# Side-chain substitutions at the interface of a minibinder with FliT

A tryptophan with two glutamines close by marks the middle of the binding site on Andreprevotia FliT, placing a large aromatic ring beside hydrogen-bonding groups. A 76-residue minibinder was modelled against this mostly helical site, with its first helix supplying most contacts and a loop and second helix covering one edge. All structures and binding effects described here were predicted by computation, and none was measured in a laboratory.

Target sequence: MAVPDVSIIVQAMHALAARFNEAVSRGDWQAVFDAMPQWQVLQGQLRDIDWQAMAPAQRDALAQSLRNLQTLVDGLAEHAEAWRPELAALLQGSTTSSKLQQAYR

Starting binder sequence: SEEEKKKKIGIIELQMKFDIAIAEAKMVDGKKNAILENPDKEKVKKAFDELDEIYEKLKKKAEKKAEEEIEKVKNE

This is the structural model for those sequences.
């Protein structure tokens, strides 16, 4: 089966990761969760690419694009990790009093 | 109250979604490294399959943890 243009796949992943980071900067994690299936499809398409058939300059450009993509994904993971203590606190607070929770939101 | 239990369940489900998102980020990192270390087509496919297997284990672990915590909430 013919594999889609590698630069198009990586460009789409880059755009989606940038959208994820923009969404989390405004607190819209639902937008991130809703797009996870598309994210997984793009990752799967990378599996079938014949990287050795590419020209060296094309491979170098894609390697740099992948490193840049990793920087965006690391940022997303960092934001997700920051939520762990906040969710734990919300879980404890919701067993105590919702009025106190509302006062300190 | 039942309203408080529903809130707790929602928070537990959100914890699960964040755990899965972090696992996804680790998979992108691992897949990027597999490509850059040796861009041999068959080695990359094998590495992706191994990483997908790890991802499924992490996802199932997050789902099982959420399921167990939700059961505790329902029994309060």
């Amino acid at each position: 089966m013919a594999v889609p243009d590698v630069s198009i796949i990586v460009q789409a992943m880059h755009a989606l990761a940038a959208r994820f980071n923009e969404a989390v900067s405004r607190g819209d994690w639902q937008a991130v969760f809703d797009a996870m299936p598309q994210w997984q499809v793009l990752q799967g398409q990378l599996r079938d690419i014949d990287w050795q058939a590419m020209a060296p300059a094309q491979r170098d450009a894609l390697a740099q694009s992948l490193r840049n993509l990793q920087t965006l994904v690391d940022g997303l993971a960092e934001h997700a990790e920051a939520w762990r203590p906040e969710l734990a606190a919300l879980l404890q607070g919701s067993t105590t009093s919702s009025k106190l929770q509302q006062a300190y939101r | 109250s039942e309203e408080e239990k529903k809130k707790k369940i929602g928070i537990i489900e959100l914890q699960m979604k964040f755990d899965i998102a972090i696992a996804e980020a680790k998979m992108v990192d691992g897949k990027k490294n597999a490509i850059l270390e040796n861009p041999d087509k068959e080695k990359v496919k094998k590495a992706f399959d191994e990483l997908d297997e790890i991802y499924e284990k992490l996802k199932k672990k997050a789902e099982k943890k959420a399921e167990e915590e939700i059961e505790k909430v329902k029994n309060e």

Each candidate carried substitutions in the binder and was compared with the incumbent, the best design at that point, from which it was made.

## The second helix and its surroundings

The first candidate changed phenylalanine 48 to tyrosine and aspartate 49 to asparagine in the second helix. Phe48 had rested against target Leu46 and Arg47, and Asp49 had formed a salt bridge with that arginine. Predicted affinity decreased relative to the incumbent. Tyr48 kept only the arginine contact, and Asn49 offered a hydrogen bond in place of the salt bridge. Reduced nonpolar packing and lost charge pairing were both plausible causes.

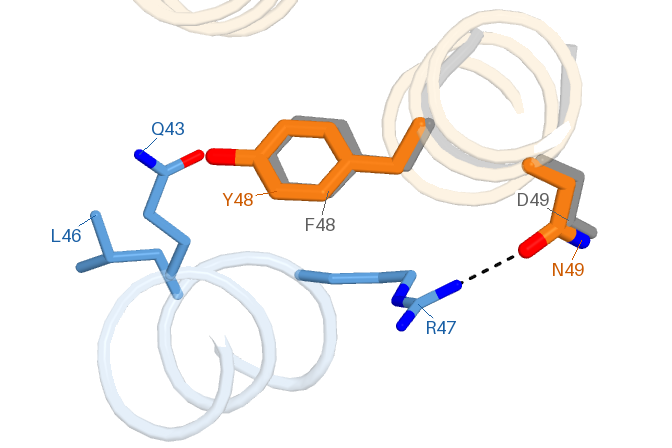
Phenylalanine 48 to tyrosine and aspartate 49 to asparagine, with old side chains in gray, new ones in orange and target Gln43, Leu46 and Arg47 in blue. Dashes in these pictures mark polar contacts in a single prediction; some don't hold up in repeat predictions, and the text doesn't count them.

Tyrosine 55 to arginine replaced a second-helix residue that hydrogen-bonded to target Gln40. The model indicated essentially unaltered binding, and the starting design was retained. Arg55 only grazed the glutamine, and a backbone hydrogen bond between binder Pro39 and target Gln52 disappeared, suggesting that neither bond was critical.

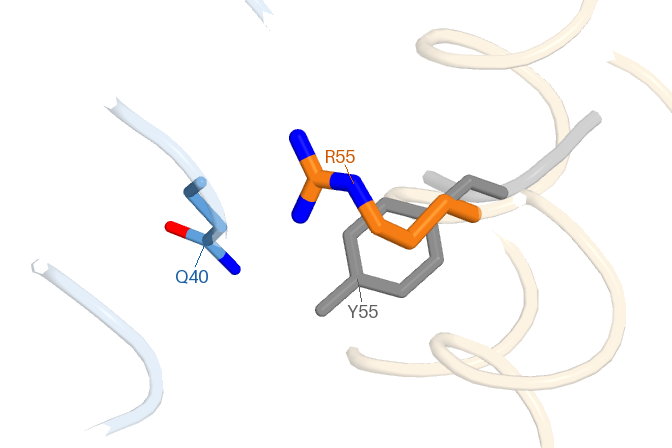
Tyrosine 55 to arginine, beside target Gln40.

Leucine 36 to valine and lysine 41 to aspartate flanked the loop, where the original residues touched target Ala63 and Asp50, respectively. The pair severely compromised predicted affinity. Val36 still met Ala63, while Asp41 contacted target Trp51, the Gln52 backbone and, through a salt bridge, Arg59. Binder Asp52 gained a salt bridge with target Arg47, but binder Lys31, Pro39 and Lys45 lost interactions. The charge reversal may have shifted the binder unfavorably, although its effect was not isolated.

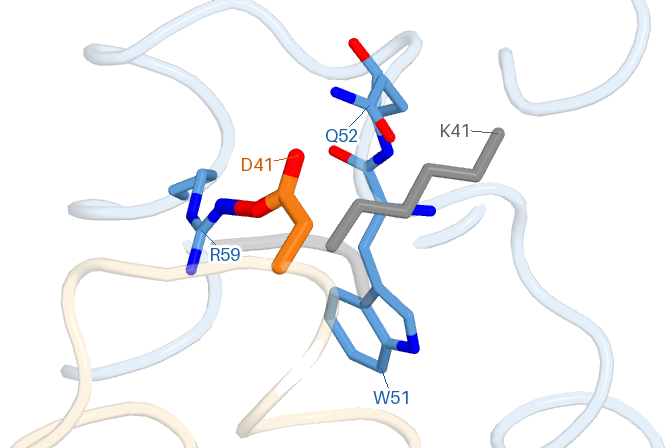
Lysine 41 to aspartate, with the old binder overlaid on the new pose near target Trp51, Gln52 and Arg59.

## The central face of the first helix

Alanine 21 to valine enlarged a side chain that had scarcely reached target Met36. Predicted affinity increased, and this candidate became the incumbent. Val21 packed against target Phe33 and Leu76, and binder Val28 gained contact with target Leu69. The added methyl groups probably filled nonpolar space that alanine had left open.

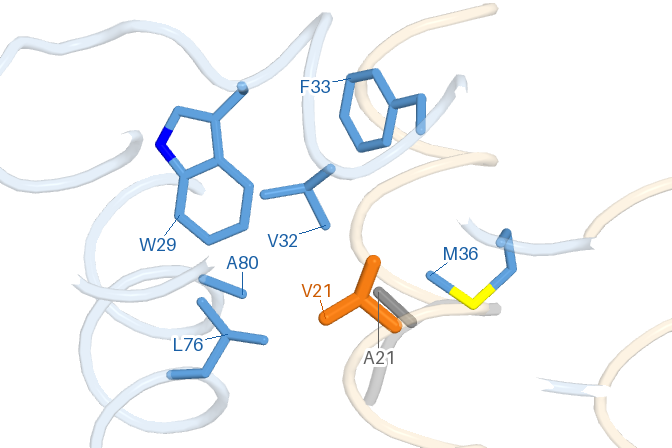
Alanine 21 to valine, among target Trp29, Val32, Phe33, Met36, Leu76 and Ala80.

Lysine 32 to isoleucine altered a residue that lay along target Leu66, Arg67 and Gln70 and hydrogen-bonded to the glutamine. The model returned improved binding, and the substitution was carried forward. Ile32 gave up that bond and packed against target Leu66, Leu69 and Gln70, while binder Asp29 gained a backbone hydrogen bond to Gln70. A branched hydrocarbon likely suited the leucines better, and removing a positive charge beside target Arg67 may also have helped.

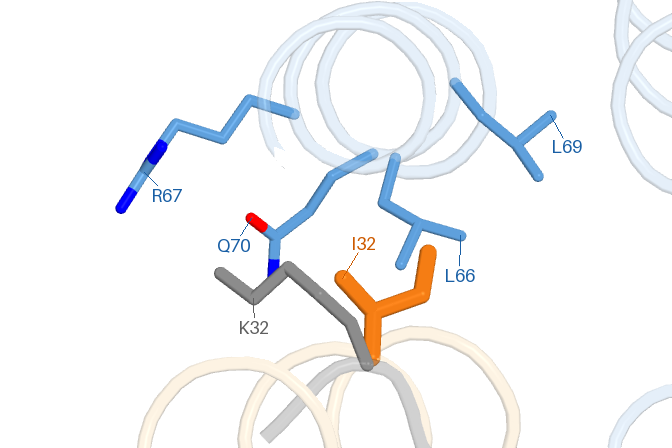
Lysine 32 to isoleucine, with target Leu66, Arg67, Leu69 and Gln70.

Phenylalanine 18 to isoleucine was combined with valine 28 to phenylalanine. Phe18 had contacted target Trp29, Phe33, Ala80, Trp83 and Leu87, and Val28 had touched target Trp39 and Val73. The pair boosted predicted affinity, and both substitutions entered the incumbent. Ile18 retained Trp29, Ala80 and Trp83, while Phe28 kept the valine's partners and added target Met13, Gln43 and Leu69. The ring's wider reach offered a likely explanation, but neither substitution was tested alone.

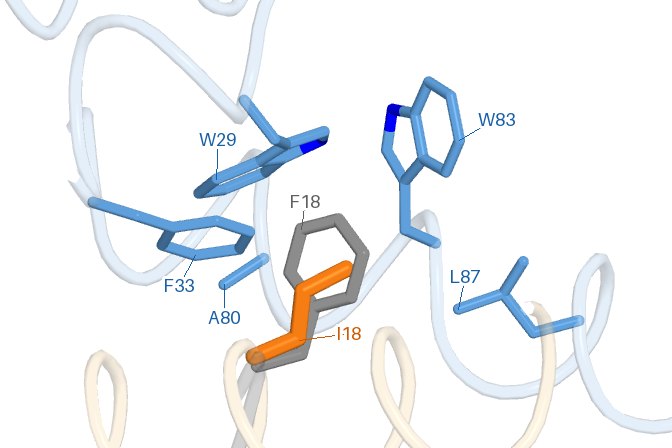
Phenylalanine 18 to isoleucine, among target Trp29, Phe33, Ala80, Trp83 and Leu87.

## The binder's amino-terminal end

Isoleucine 12 to valine shortened a side chain resting on target Leu91. Predicted affinity roughly matched that of the incumbent, which was kept. Val12 still reached the leucine, so the extra carbon appeared dispensable.

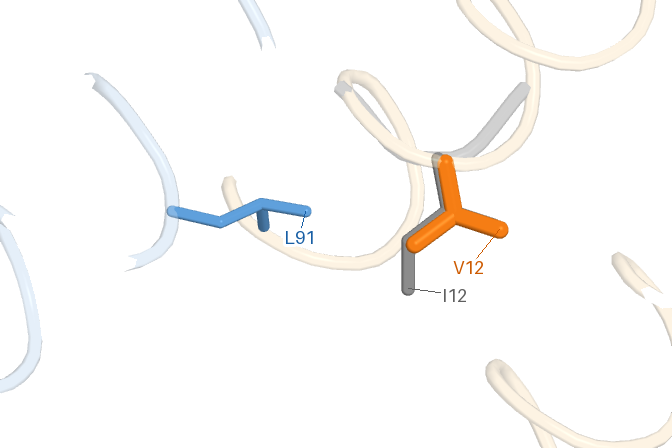
Isoleucine 12 to valine, against target Leu91.

Lysine 8 to glutamine replaced a residue that touched target Leu91, Ser94 and Thr95 and hydrogen-bonded to the threonine. Modelled binding was about the same, and the lysine stayed. Gln8 contacted only Leu91, implying that the polar interactions here contributed little.

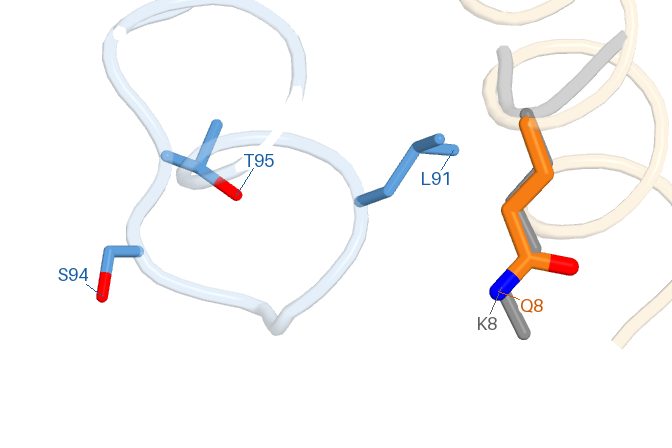
Lysine 8 to glutamine, near target Leu91, Ser94 and Thr95.

Glutamate 4 to asparagine removed a charge that just brushed target Ser94 and Ser98. The substitution spared predicted affinity but was not adopted. Asn4 made only a glancing contact with Ser98, consistent with a position at the fringe of the site.

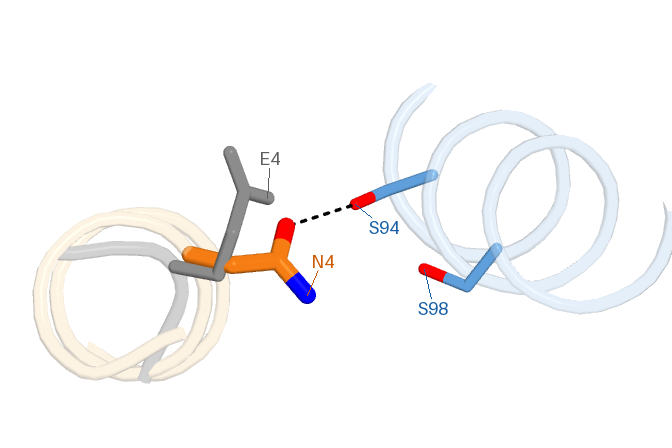
Glutamate 4 to asparagine, near target Ser94 and Ser98.

## Around the target's tryptophans

Lysine 17 to phenylalanine and isoleucine 35 to lysine changed first-helix residues that lay against target Phe33 and Trp51, respectively. Computed affinity fell below that of the incumbent. Phe17 touched target Trp29 as well as Phe33, and Lys35 met target Trp51 and Leu66 while hydrogen-bonding to the backbone of Leu46 and Ile49. Binder Leu14, Ile22 and Val44 lost contacts. The cost of placing a charge in nonpolar surroundings may have outweighed the new bonds, though the added ring could also have disturbed its neighbors.

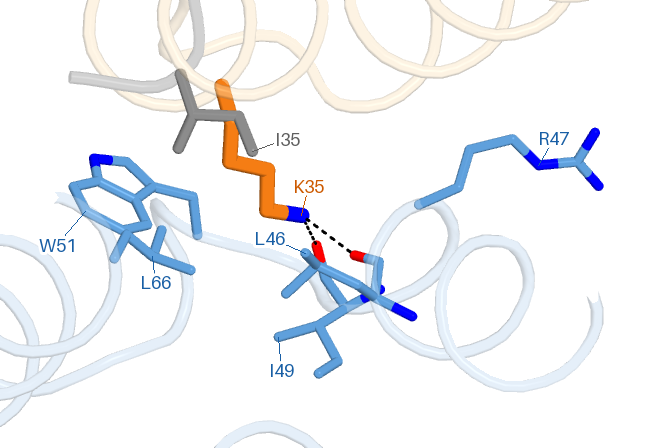
Isoleucine 35 to lysine, with target Leu46, Arg47, Ile49, Trp51 and Leu66.

Leucine 14 to isoleucine moved the branch point of a side chain touching target Trp29, Phe33 and Leu87. The model showed no clear change in binding, and the incumbent stood. Ile14 kept only Leu87, and several other binder residues lost packing. The contacts did not explain why this was tolerated.

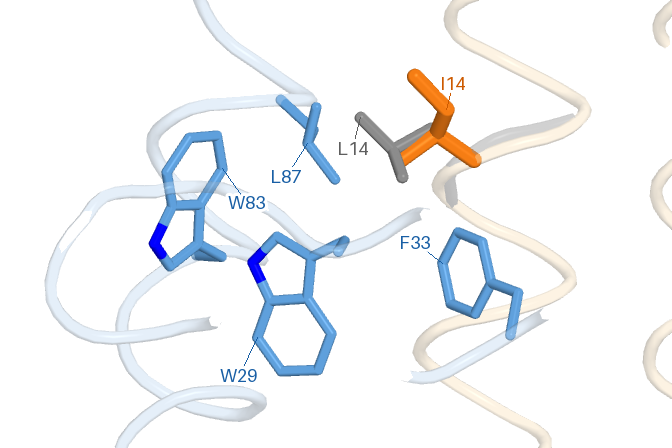
Leucine 14 to isoleucine, among target Trp29, Phe33, Trp83 and Leu87.

Isoleucine 22 to valine was paired with glutamate 24 to tyrosine, midway along the first helix. Ile22 had covered target Ala80, Glu81 and Arg84, while Glu24 had packed against target Trp39 and hydrogen-bonded to it, Gln40 and Gln43. Together the substitutions compromised predicted affinity. Val22 reached only Glu81, Tyr24 bonded to Trp39 and Gln43 but not Gln40, and binder Phe28 lost contact with target Met13 and Gln43. Thinner packing at position 22 or a poorer fit of the bulky tyrosine could have been responsible.

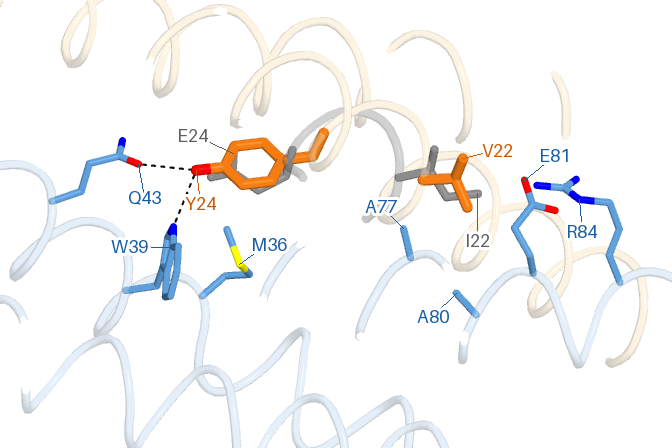
Glutamate 24 to tyrosine and isoleucine 22 to valine, with target Met36, Trp39, Gln43, Ala77, Ala80, Glu81 and Arg84.

Proline 39 to leucine altered the binder's loop where it met target Trp51 and Gln52. Predicted affinity was level with the incumbent's, and the proline was retained. Leu39 touched target Gln52 and Arg59, apparently an even exchange of contacts.

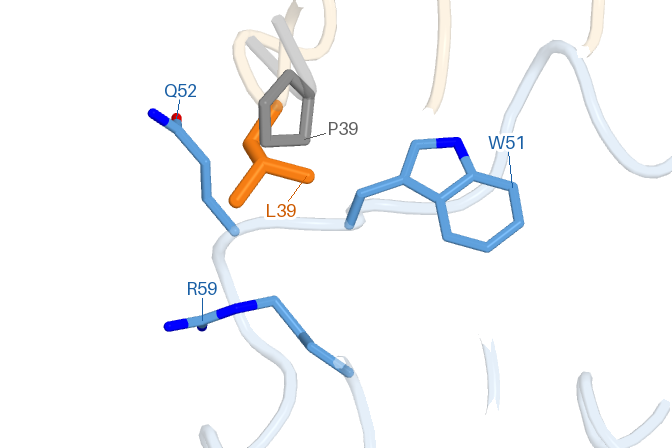
Proline 39 to leucine, beside target Trp51, Gln52 and Arg59.

Glutamate 24 to leucine and phenylalanine 48 to tryptophan involved both helices. The glutamate had bonded to target Trp39, Gln40 and Gln43, and the phenylalanine had leaned on target Leu46 and Arg47. The model reported impaired binding. Leu24 packed against target Met36 and Trp39 without hydrogen bonds, while Trp48 kept the earlier packing and bonded to Gln43. Binder Tyr55 also lost its bond to target Gln40. Loss of the carboxylate's polar network would fit both replacements of Glu24, although each came with another substitution.

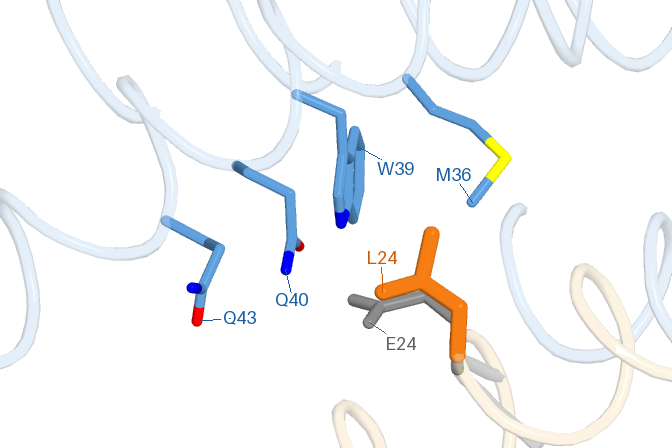
Glutamate 24 to leucine, facing target Met36, Trp39, Gln40 and Gln43.

## Along the target's carboxy-terminal half

Isoleucine 12 to leucine reshaped the first-helix contact with target Leu91. The substitution left predicted affinity about the same and was not carried forward. Leu12 maintained the contact, as valine had, suggesting that the exact aliphatic shape mattered little. Binder Glu24 lost its bond to target Gln43 without evident cost.

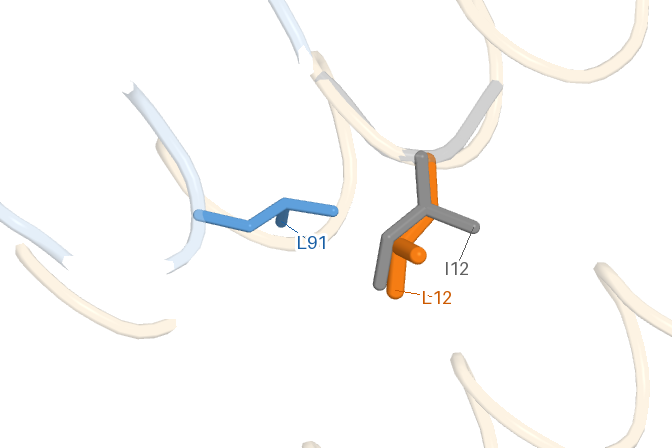
Isoleucine 12 to leucine, against target Leu91.

Aspartate 29 to glutamine replaced a first-helix residue that packed against and hydrogen-bonded to target Gln70 but sat near the like charge of target Asp74. Expected affinity was comparable to that of the incumbent, which remained in place. Gln29 kept the backbone hydrogen bond to Gln70 and bonded to Asp74. Relief of repulsion may have been offset by losing the other Gln70 interactions.

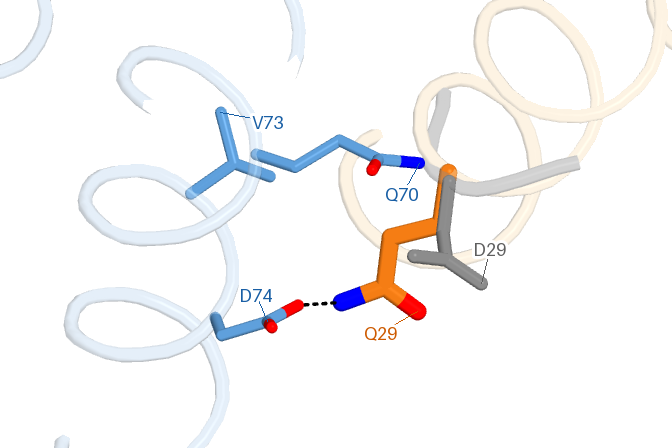
Aspartate 29 to glutamine, with target Gln70, Val73 and Asp74.

Isoleucine 22 to leucine accompanied isoleucine 35 to alanine. Ile22 had contacted target Ala80, Glu81 and Arg84, and Ile35 target Trp51. Modelled binding was essentially unaltered, and neither substitution was kept. Leu22 added target Ala77, Ala35 still touched Trp51, and binder Ile18 and Val21 gained packing. Position 35 may have needed little bulk, or gains elsewhere may have masked a loss there.

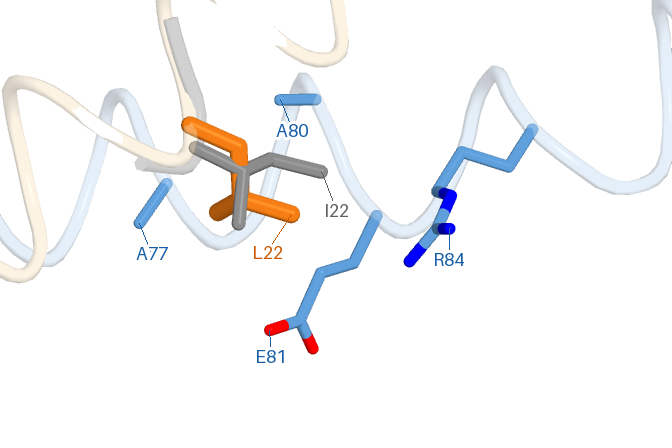
Isoleucine 22 to leucine, beside target Ala77, Ala80, Glu81 and Arg84.

Aspartate 19 to glutamate lengthened the first-helix side chain that formed a salt bridge with target Arg84. The substitution preserved predicted affinity without displacing the incumbent. Glu19 held the bridge, so either acid seemed adequate. Binder Lys26 gained a salt bridge with target Glu81, while binder Ile22 lost contact with Arg84.

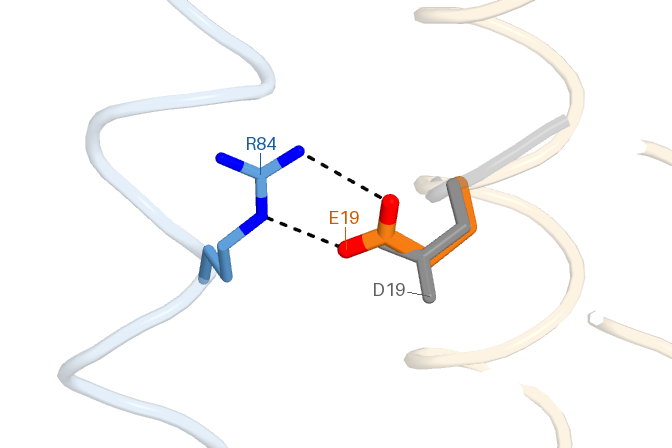
Aspartate 19 to glutamate, with target Arg84.

Glutamate 4 to tryptophan placed a large ring where the binder had only skimmed target Ser94 and Ser98. Predicted affinity approximately matched the incumbent's, and the glutamate stayed. Trp4 found no stable contact, probably because this position offered no pocket to fill.

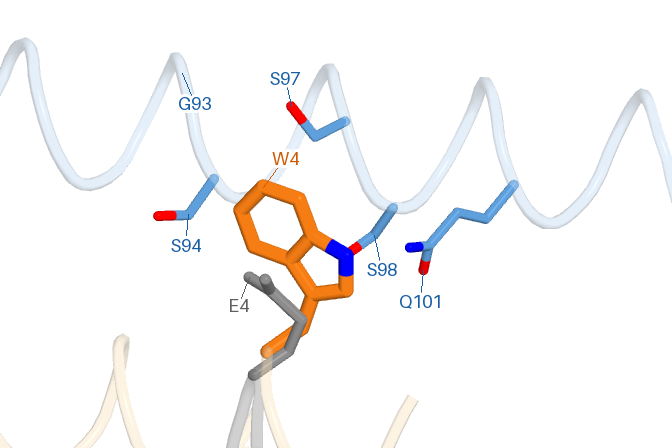
Glutamate 4 to tryptophan, with target Gly93, Ser94, Ser97, Ser98 and Gln101.

## The interface as a whole

The best design was the sixth candidate, which combined alanine 21 to valine, lysine 32 to isoleucine, phenylalanine 18 to isoleucine and valine 28 to phenylalanine. Its predicted binding was far better than that of the starting design, and its interface was modelled with confidence.

Final binder sequence: SEEEKKKKIGIIELQMKIDIVIAEAKMFDGKINAILENPDKEKVKKAFDELDEIYEKLKKKAEKKAEEEIEKVKNE

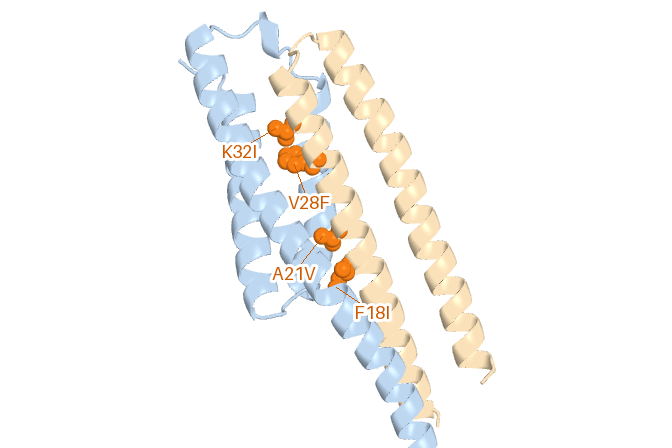
The final complex, with the target in pale blue, the binder in pale orange and side chains that differ from the start as orange spheres.

The predictions chiefly favored well-fitted nonpolar side chains along the middle of the binder's first helix. These were valine at 21 against target Phe33 and Leu76, isoleucine at 32 against target Leu66 and Gln70, and, as a pair, isoleucine at 18 near target Trp29 and Trp83 with phenylalanine at 28 against target Met13, Trp39, Leu69 and Val73. Aliphatic residues at binder positions 11, 12 and 14 extended this surface over target Leu87, Leu90 and Leu91, with latitude in shape at 12 and 14. Substitutions at binder positions 4, 8, 29, 39 and 55 made little difference.

Around that core, the predictions accepted either acid at 19 opposite target Arg84. They favored keeping binder Glu24 bonded to target Trp39 and its neighboring glutamines, a leucine-sized side chain at 22, and binder Phe48 and Asp49 against target Arg47. They argued against larger rings at 48, lysine at 35 together with phenylalanine at 17, and most strongly aspartate at 41 together with valine at 36. Because every predicted loss came from paired substitutions, these cautions apply most securely to the combinations tested.